User: The target is a DUF6894 family protein from Phyllobacteriaceae.

Target sequence: MPRYFFHVAGECARTAANSDIELPDPNAAWSEAITTCGEMIKDLDGTLPIGTDWKMEVADDDGPIFVISVRSARLR

Starting antibody Fv, each chain numbered sequentially: VH: EVKLVESGEGLVKPGGSLKLSCAASGFTFSDYRMSWVRQTPEKRLDWVAYIYRGVGIAYYADTVKGRFTISRDNARNTLYLQMSSLKSEDTAMYYCTRVEKLEKTFIMDVWGTGTTVTVSS VL: DIVMTQSQKFMSTSVGDRVSVTCKASQNILSKLAWYQQKSGQSPKVVIYSASNRYSGVPDRFTGSGSGTDFTLTISNVQSEDLAEYFCHQSYDLPWTFGGGTKLEIK

Modelled complex:
Amino acid sequence: MPRYFFHVAGECARTAANSDIELPDPNAAWSEAITTCGEMIKDLDGTLPIGTDWKMEVADDDGPIFVISVRSARLR
Amino acid sequence: EVKLVESGEGLVKPGGSLKLSCAASGFTFSDYRMSWVRQTPEKRLDWVAYIYRGVGIAYYADTVKGRFTISRDNARNTLYLQMSSLKSEDTAMYYCTRVEKLEKTFIMDVWGTGTTVTVSS
Amino acid sequence: DIVMTQSQKFMSTSVGDRVSVTCKASQNILSKLAWYQQKSGQSPKVVIYSASNRYSGVPDRFTGSGSGTDFTLTISNVQSEDLAEYFCHQSYDLPWTFGGGTKLEIK
Repeated sequence: MPRYFFHVAGECARTAANSDIELPDPNAAWSEAITTCGEMIKDLDGTLPIGTDWKMEVADDDGPIFVISVRSARLR
Repeated sequence: EVKLVESGEGLVKPGGSLKLSCAASGFTFSDYRMSWVRQTPEKRLDWVAYIYRGVGIAYYADTVKGRFTISRDNARNTLYLQMSSLKSEDTAMYYCTRVEKLEKTFIMDVWGTGTTVTVSS
Repeated sequence: DIVMTQSQKFMSTSVGDRVSVTCKASQNILSKLAWYQQKSGQSPKVVIYSASNRYSGVPDRFTGSGSGTDFTLTISNVQSEDLAEYFCHQSYDLPWTFGGGTKLEIK
């Protein structure tokens, strides 16, 4: 099975470590990324600081495939 | 019956390596986050590592970061802890734990029976 | 790292008494605190979550209180089976940390 790499960058990434895993295809890797990213946001229990900027990047052996970015900003 | 059983106990020299396994049964393993917690001979509990339901993202205590790797095989209902560059302070009973979030608090609601790691000259 | 301090290592009590185990966090952790019970020769078991909620199957004589930095586990009408070591645990921020433990003894 193809190998995928997950990386979290930004303020929430300070203790995270990446690992490579084998998944059937890019759709499976995207599903894992979405699920994990949603859990990370839910874990904040509504306390996400305004100005937050972090992202989850997914790559295979050929390089980056996709990214999920989480940003918050005060607009008024 | 919800159950976690660790294996891979050992006596290892400083600088050595050891891999722990944790077999899960009685629940849908892939629906749960998992963790390793160790208990030193002085009975102190130290959280070691935590992994999301997927396998791409993990967190580590600073004392083990770079030396330990938590992983999981959801098809085999198994959690792993690969330990390397072992030190005497890594001597402990290692528990596999199931993590749940209740009312904004993470808890370890299921613990295994533990497996002993001894690091000694 | 958030330091969790249980200032008393040992506490002695008698069956039927009321005892309180305290835990202090080095910073505000809101109510993101759990209490674990460990009987001799056994793995720890969660008894309280979110500072004050009893986990399923835990007797009513166990109550948790506090928020912020100061937390208390109170056992009323102590029974002989409550002989154990008790640990507080914060899940407010990584790394998650435990208190040093308080061993409850029956005299």

Expert: All structures and binding outcomes here are in silico predictions from a model, not measurements.

User: With H: and L: marking the heavy and light chains and target residues unprefixed, how does H:R33N/H:V55Y fare?

Expert: H:R33 in CDR-H1 lies against E39 and forms a salt bridge with D43, while H:V55 in CDR-H2 grazes I21 and E32. The candidate is predicted to bind far worse, and the model cannot place it reliably. Lost charge pairing or crowding by tyrosine could be responsible.

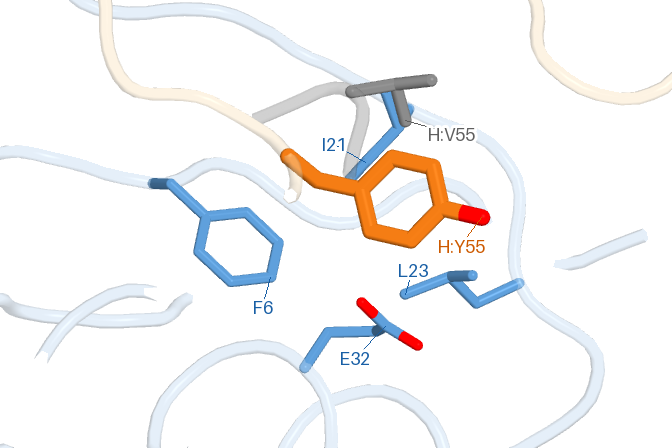
H:V55Y near F6, I21, L23 and E32, with the old side chain gray, the new one orange and target residues blue. Here and below, any dashes link polar atoms that lie close in one sampled model; the discussion ignores those that don't recur across predictions.

User: What about H:A58S/L:L94D?

Expert: H:A58 makes a backbone-to-backbone hydrogen bond with A17, and L:L94 in CDR-L3 brushes R14 and T15. The ranking is essentially unchanged, so the parent sequence stays. Serine keeps the backbone bond, and aspartate forms a salt bridge with R14, perhaps adding little because L:D93 already pairs with that arginine.

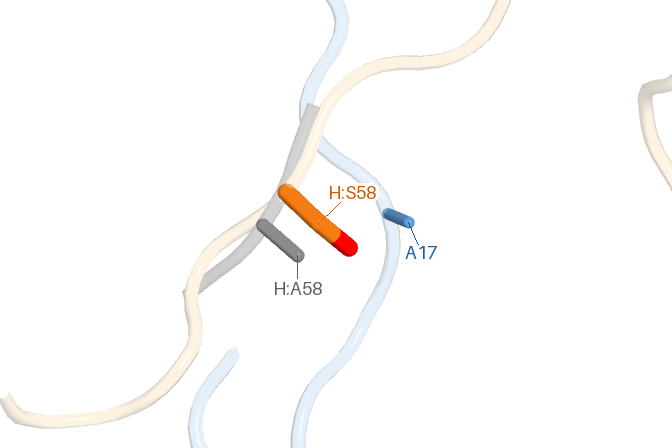
H:A58S beside A17.

User: And H:A58G/H:Y59R?

Expert: H:A58 holds A17 through its backbone, and H:Y59 rests on T15 and A16 in the same target loop. This candidate ranks about level with the parent sequence and is not kept. Glycine preserves the backbone bond, while arginine hydrogen-bonds to T15 and still touches A16. New links from H:R33 to E39 and H:K65 to A16 may offset the bonds to D43 that H:Y52 and H:K101 lose.

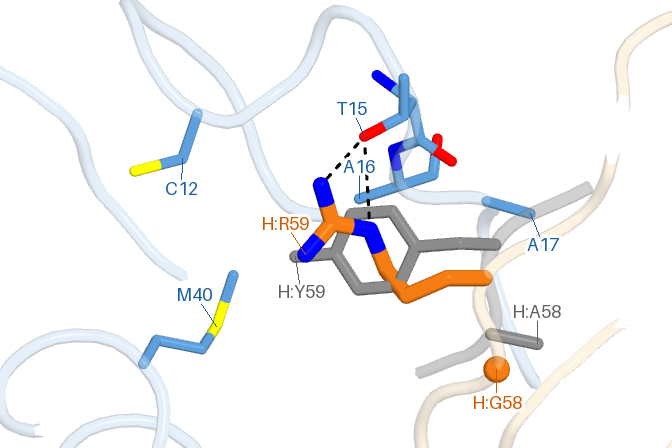
H:A58G/H:Y59R with T15, A16, A17 and M40.

User: What does H:K101W/H:K104N do?

Expert: In CDR-H3, H:K101 forms salt bridges with D43 and D45 and hydrogen-bonds to the backbone of K42 and D43. H:K104 leans on D45. The candidate underperforms in silico. Its binding geometry is uncertain, but removing positive charge beside an acidic patch is a plausible cause.

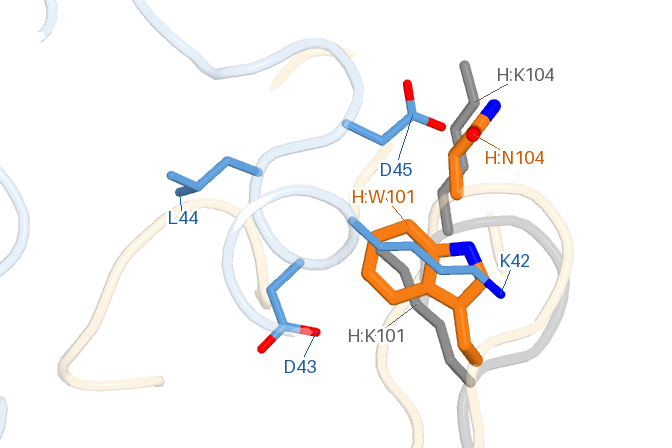
H:K101W/H:K104N near K42, D43, L44 and D45.

User: How about H:R33N/H:I57F?

Expert: H:R33 contacts E39 and D43, and H:I57 sits on a largely hydrophobic patch of F6, V8, T36 and M56. By the model, this pair is less likely to bind, and no dependable pose emerges. H:R33N is shared with the first candidate, which casts suspicion on it, though phenylalanine may also be too bulky.

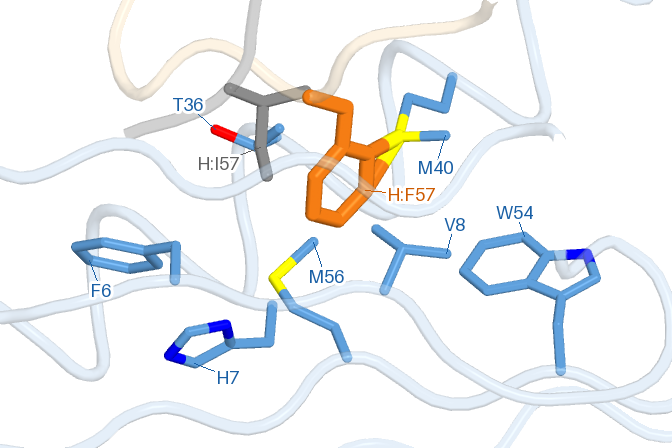
H:I57F among F6, V8, T36, M40 and M56.

User: What happens with H:Y32S/H:G54R?

Expert: H:Y32 has no consistent target contact, and H:G54 only skims E32 on the target's helix. The candidate is predicted to bind better and becomes the parent sequence. H:R54 lies along E32 and forms a salt bridge with it, while H:S32 makes no stable contact and H:I57 leaves T36. The new charge pair is the likeliest explanation, although neither substitution appears alone.

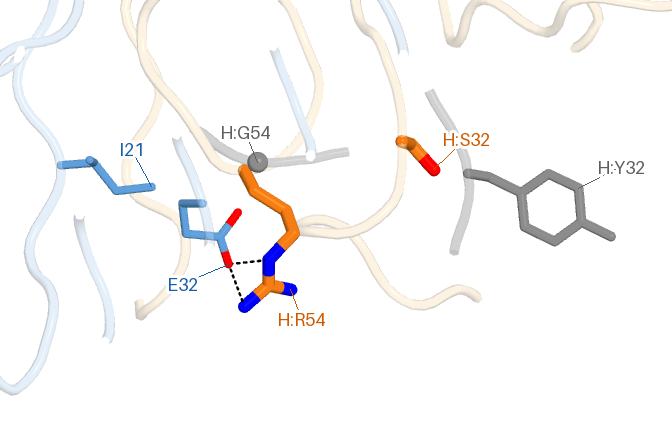
H:Y32S/H:G54R with I21 and E32.

User: What comes of H:A58K/L:L94F?

Expert: In this parent sequence, H:A58 lightly touches T15, A16 and A17, and L:L94 rests on R14 with a backbone hydrogen bond to it. The candidate ranks lower. H:K58 bonds to the A17 backbone, H:V55 gains S19 and H:Y59 gains A16, but L:F94 has no lasting contact and H:I57 leaves F6. Those losses may outweigh the gains.

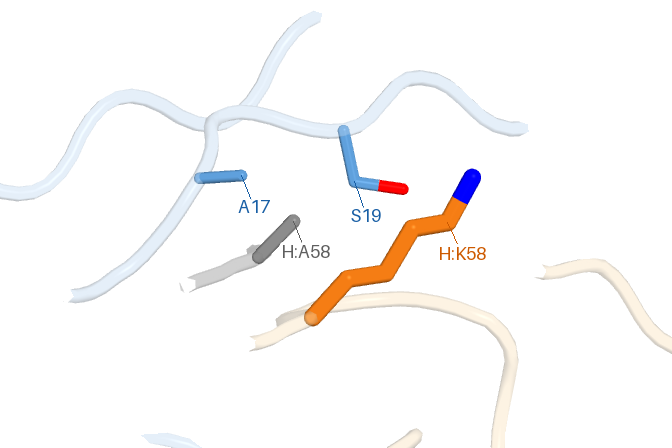
H:A58K beside A17 and S19.

User: And H:I51L/H:R53L?

Expert: H:I51 just reaches S19, and H:R53 forms a salt bridge with E39. Predicted binding is worse. H:L51 makes no regular contact, and H:L53 still touches E39 but cannot pair with its charge, which probably accounts for the drop.

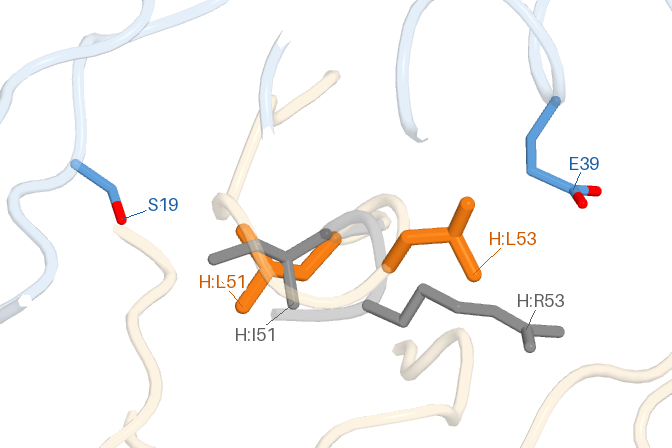
H:I51L/H:R53L with S19 and E39.

User: How does H:I51N/H:A58Y compare?

Expert: The old residues touch only lightly, H:I51 at S19 and H:A58 at T15 through A17. This one underperforms the parent sequence in silico. H:Y58 bonds to the A17 backbone and rests on S19, while H:N51 has no stable contact and H:V55 loses T36. A polar residue at H:51 might unsettle CDR-H2, but the contacts leave the cause unclear.

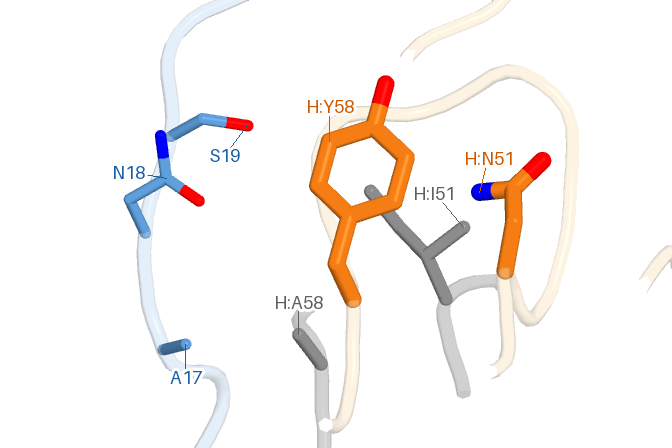
H:I51N/H:A58Y near A17, N18 and S19.

User: What about H:V55W/H:G56E?

Expert: H:V55 now nestles against F6, E32 and T36, and H:G56 makes a backbone-to-backbone hydrogen bond with S19 in a target strand. The candidate is far less likely to bind, by the model, which finds no trustworthy arrangement. Tryptophan may overfill the valine's space, echoing H:V55Y, and glutamate may distort the loop or repel nearby acids.

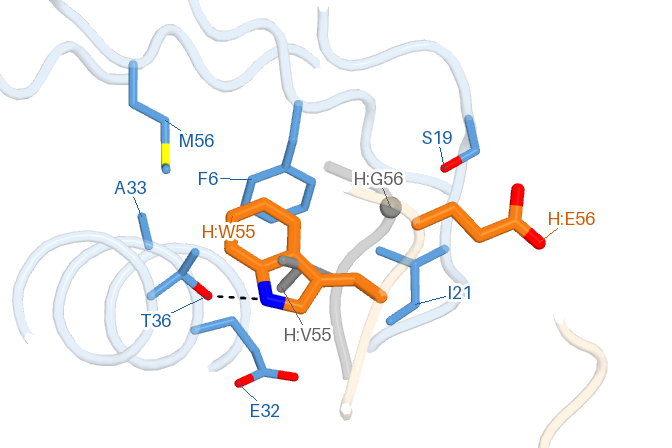
H:V55W/H:G56E with F6, S19, I21, E32 and T36.

User: What is the prediction for H:Y52R/H:A58K?

Expert: H:Y52 lies across T36, E39 and M40 and hydrogen-bonds to D43, while H:A58 skims T15 through A17. The candidate outperforms in silico and takes over as the parent sequence. H:R52 forms salt bridges with E39 and D43 while still touching M40. H:K58 bonds to the A17 backbone and rests on S19, although H:V55 loses T36 and H:I57 loses F6. Since H:A58K also appears in a lower-ranked candidate, the arginine's fit to the acidic helix is the more probable driver.

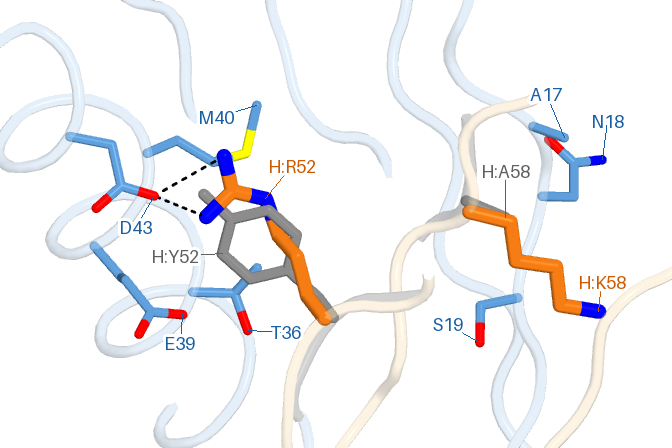
H:Y52R/H:A58K with A17, S19, E39, M40 and D43.

User: And H:I57V/H:Y59F?

Expert: H:I57 contacts V8 and M56, and H:Y59 covers T15 and A16. The pair ranks far lower. Valine keeps only V8, and phenylalanine only T15. Each trims just a methyl or hydroxyl group, so a close fit may matter here, though these contacts do not fully explain so large a fall.

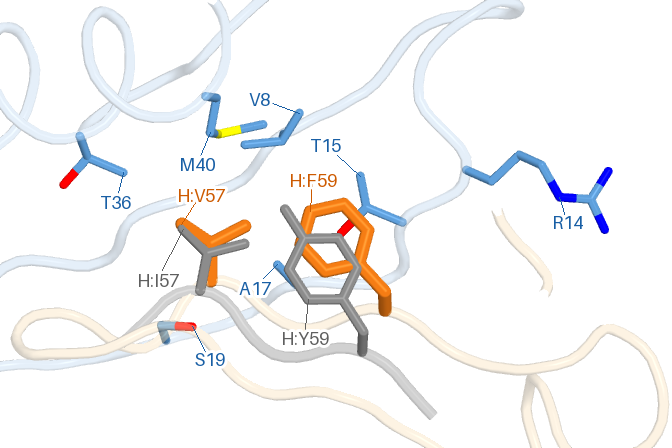
H:I57V/H:Y59F near V8, T15, A17 and T36.

User: How does H:K58F/L:Y92E do?

Expert: H:K58 has its backbone bond to A17 and touches S19, whereas L:Y92 has no regular target contact. The candidate is predicted to bind worse. H:F58 lies on A16 and A17 without the backbone bond, L:E92 makes no stable contact, and L:L94 gains R14. The missing bond could matter, as could added negative charge near an acidic target.

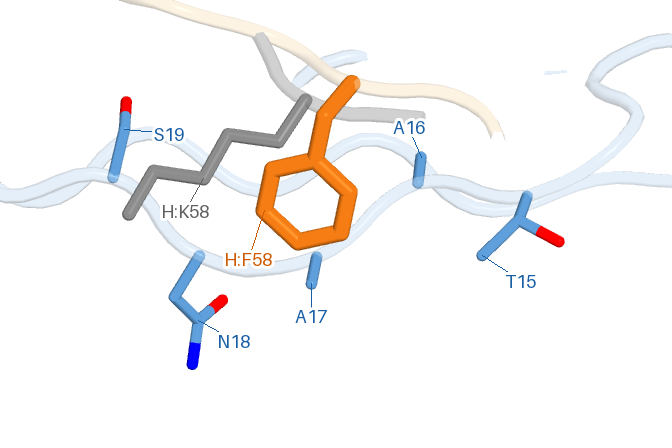
H:K58F beside A16, A17 and S19.

User: What about H:R33H/L:L94F?

Expert: H:R33 currently forms a salt bridge with E39, and L:L94 grazes T15. The model finds this candidate more likely to bind, making it the parent sequence. H:H33 has no persistent contact, L:F94 rests on T15, and H:V55 gains I21 and T36, while the H:G56 bond to S19 and the H:I57 contact with M56 disappear. With H:R52 and H:R53 already serving E39, another arginine may be surplus. L:L94F belongs to an earlier lower-ranked pair, so any benefit from it seems to depend on context.

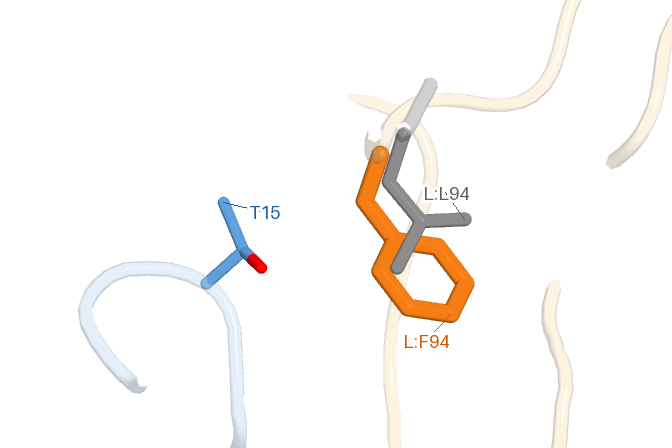
L:L94F beside T15.

User: What happens with H:H33R/H:L102P?

Expert: Neither H:H33 nor H:L102 in CDR-H3 contacts the target consistently. The candidate ranks lower. The restored arginine barely reaches D43, and proline makes no stable contact. H:G56, H:K101 and H:K104 gain interactions, but H:V55 loses I21 and T36. The arginine may shift CDR-H2, or proline may strain CDR-H3.

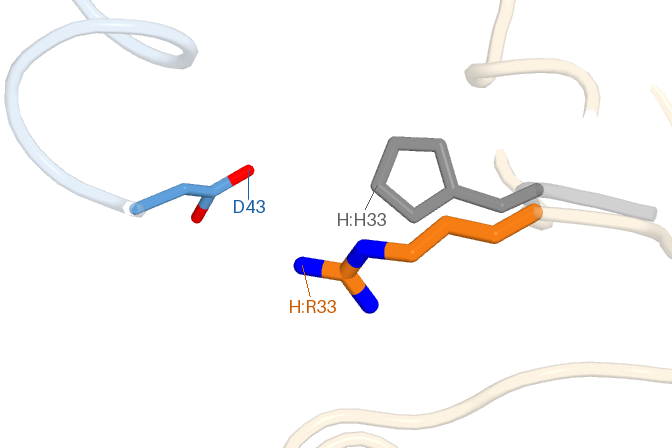
H:H33R near D43.

User: And H:R52E/H:R54P?

Expert: H:R52 pairs with E39 and D43 and touches M40, and H:R54 pairs with E32. Binding is predicted to be far worse, with no credible pose. Glutamate would put negative charge against the acidic helix, while proline removes a cation and constrains the loop.

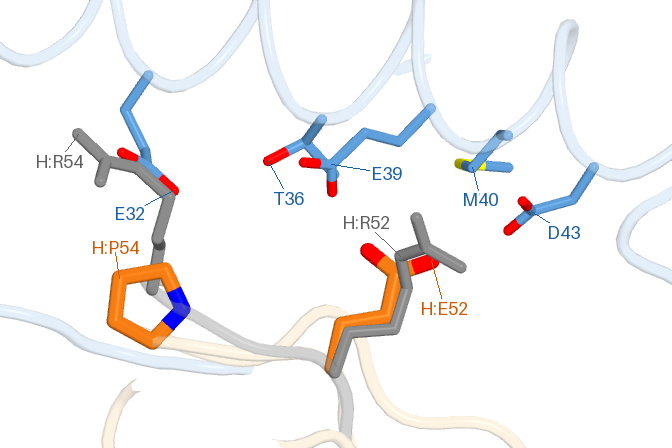
H:R52E/H:R54P with E32, E39, M40 and D43.

User: Which design is best overall?

Expert: It is the one carrying H:Y32S/H:R33H/H:Y52R/H:G54R/H:A58K/L:L94F, which ranks far higher than the start and has a confidently modelled interface.

Its sequence is: VH: EVKLVESGEGLVKPGGSLKLSCAASGFTFSDSHMSWVRQTPEKRLDWVAYIRRRVGIKYYADTVKGRFTISRDNARNTLYLQMSSLKSEDTAMYYCTRVEKLEKTFIMDVWGTGTTVTVSS VL: DIVMTQSQKFMSTSVGDRVSVTCKASQNILSKLAWYQQKSGQSPKVVIYSASNRYSGVPDRFTGSGSGTDFTLTISNVQSEDLAEYFCHQSYDFPWTFGGGTKLEIK

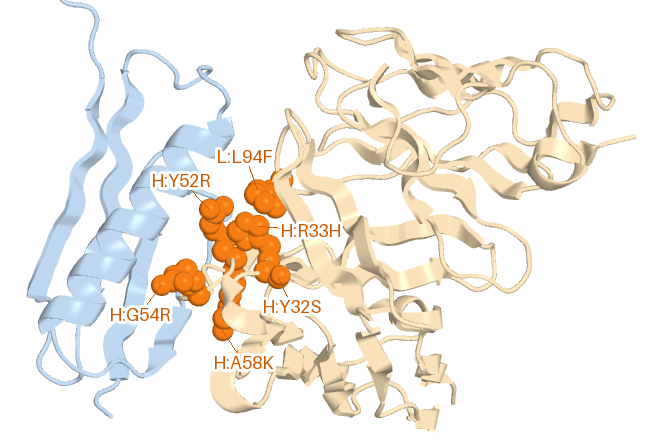
The final complex, with the target pale blue, the binder pale orange and side chains that differ from the start as orange spheres.

User: What does this target want from a binder?

Expert: The predictions favor positive charge along its acidic face, with arginines at H:52, H:53 and H:54 for E32, E39 and D43, and lysines at H:101 and L:32 for D45. They favor aliphatic side chains beside that face, H:V55 against F6, I21 and T36, and H:I57 against V8. The R14 to A17 loop is held by the H:58 backbone, by aromatic rings at H:59, H:60 and L:94, and by L:D93 pairing with R14.

Because the substitutions come in pairs, individual effects remain inferences. Still, the predictions argue against removing or reversing the positive charges at H:52 to H:54 and H:101, placing aromatic rings at H:55 or H:57, replacing H:G56 or H:I51, putting asparagine at H:33, or trimming H:I57 and H:Y59 together.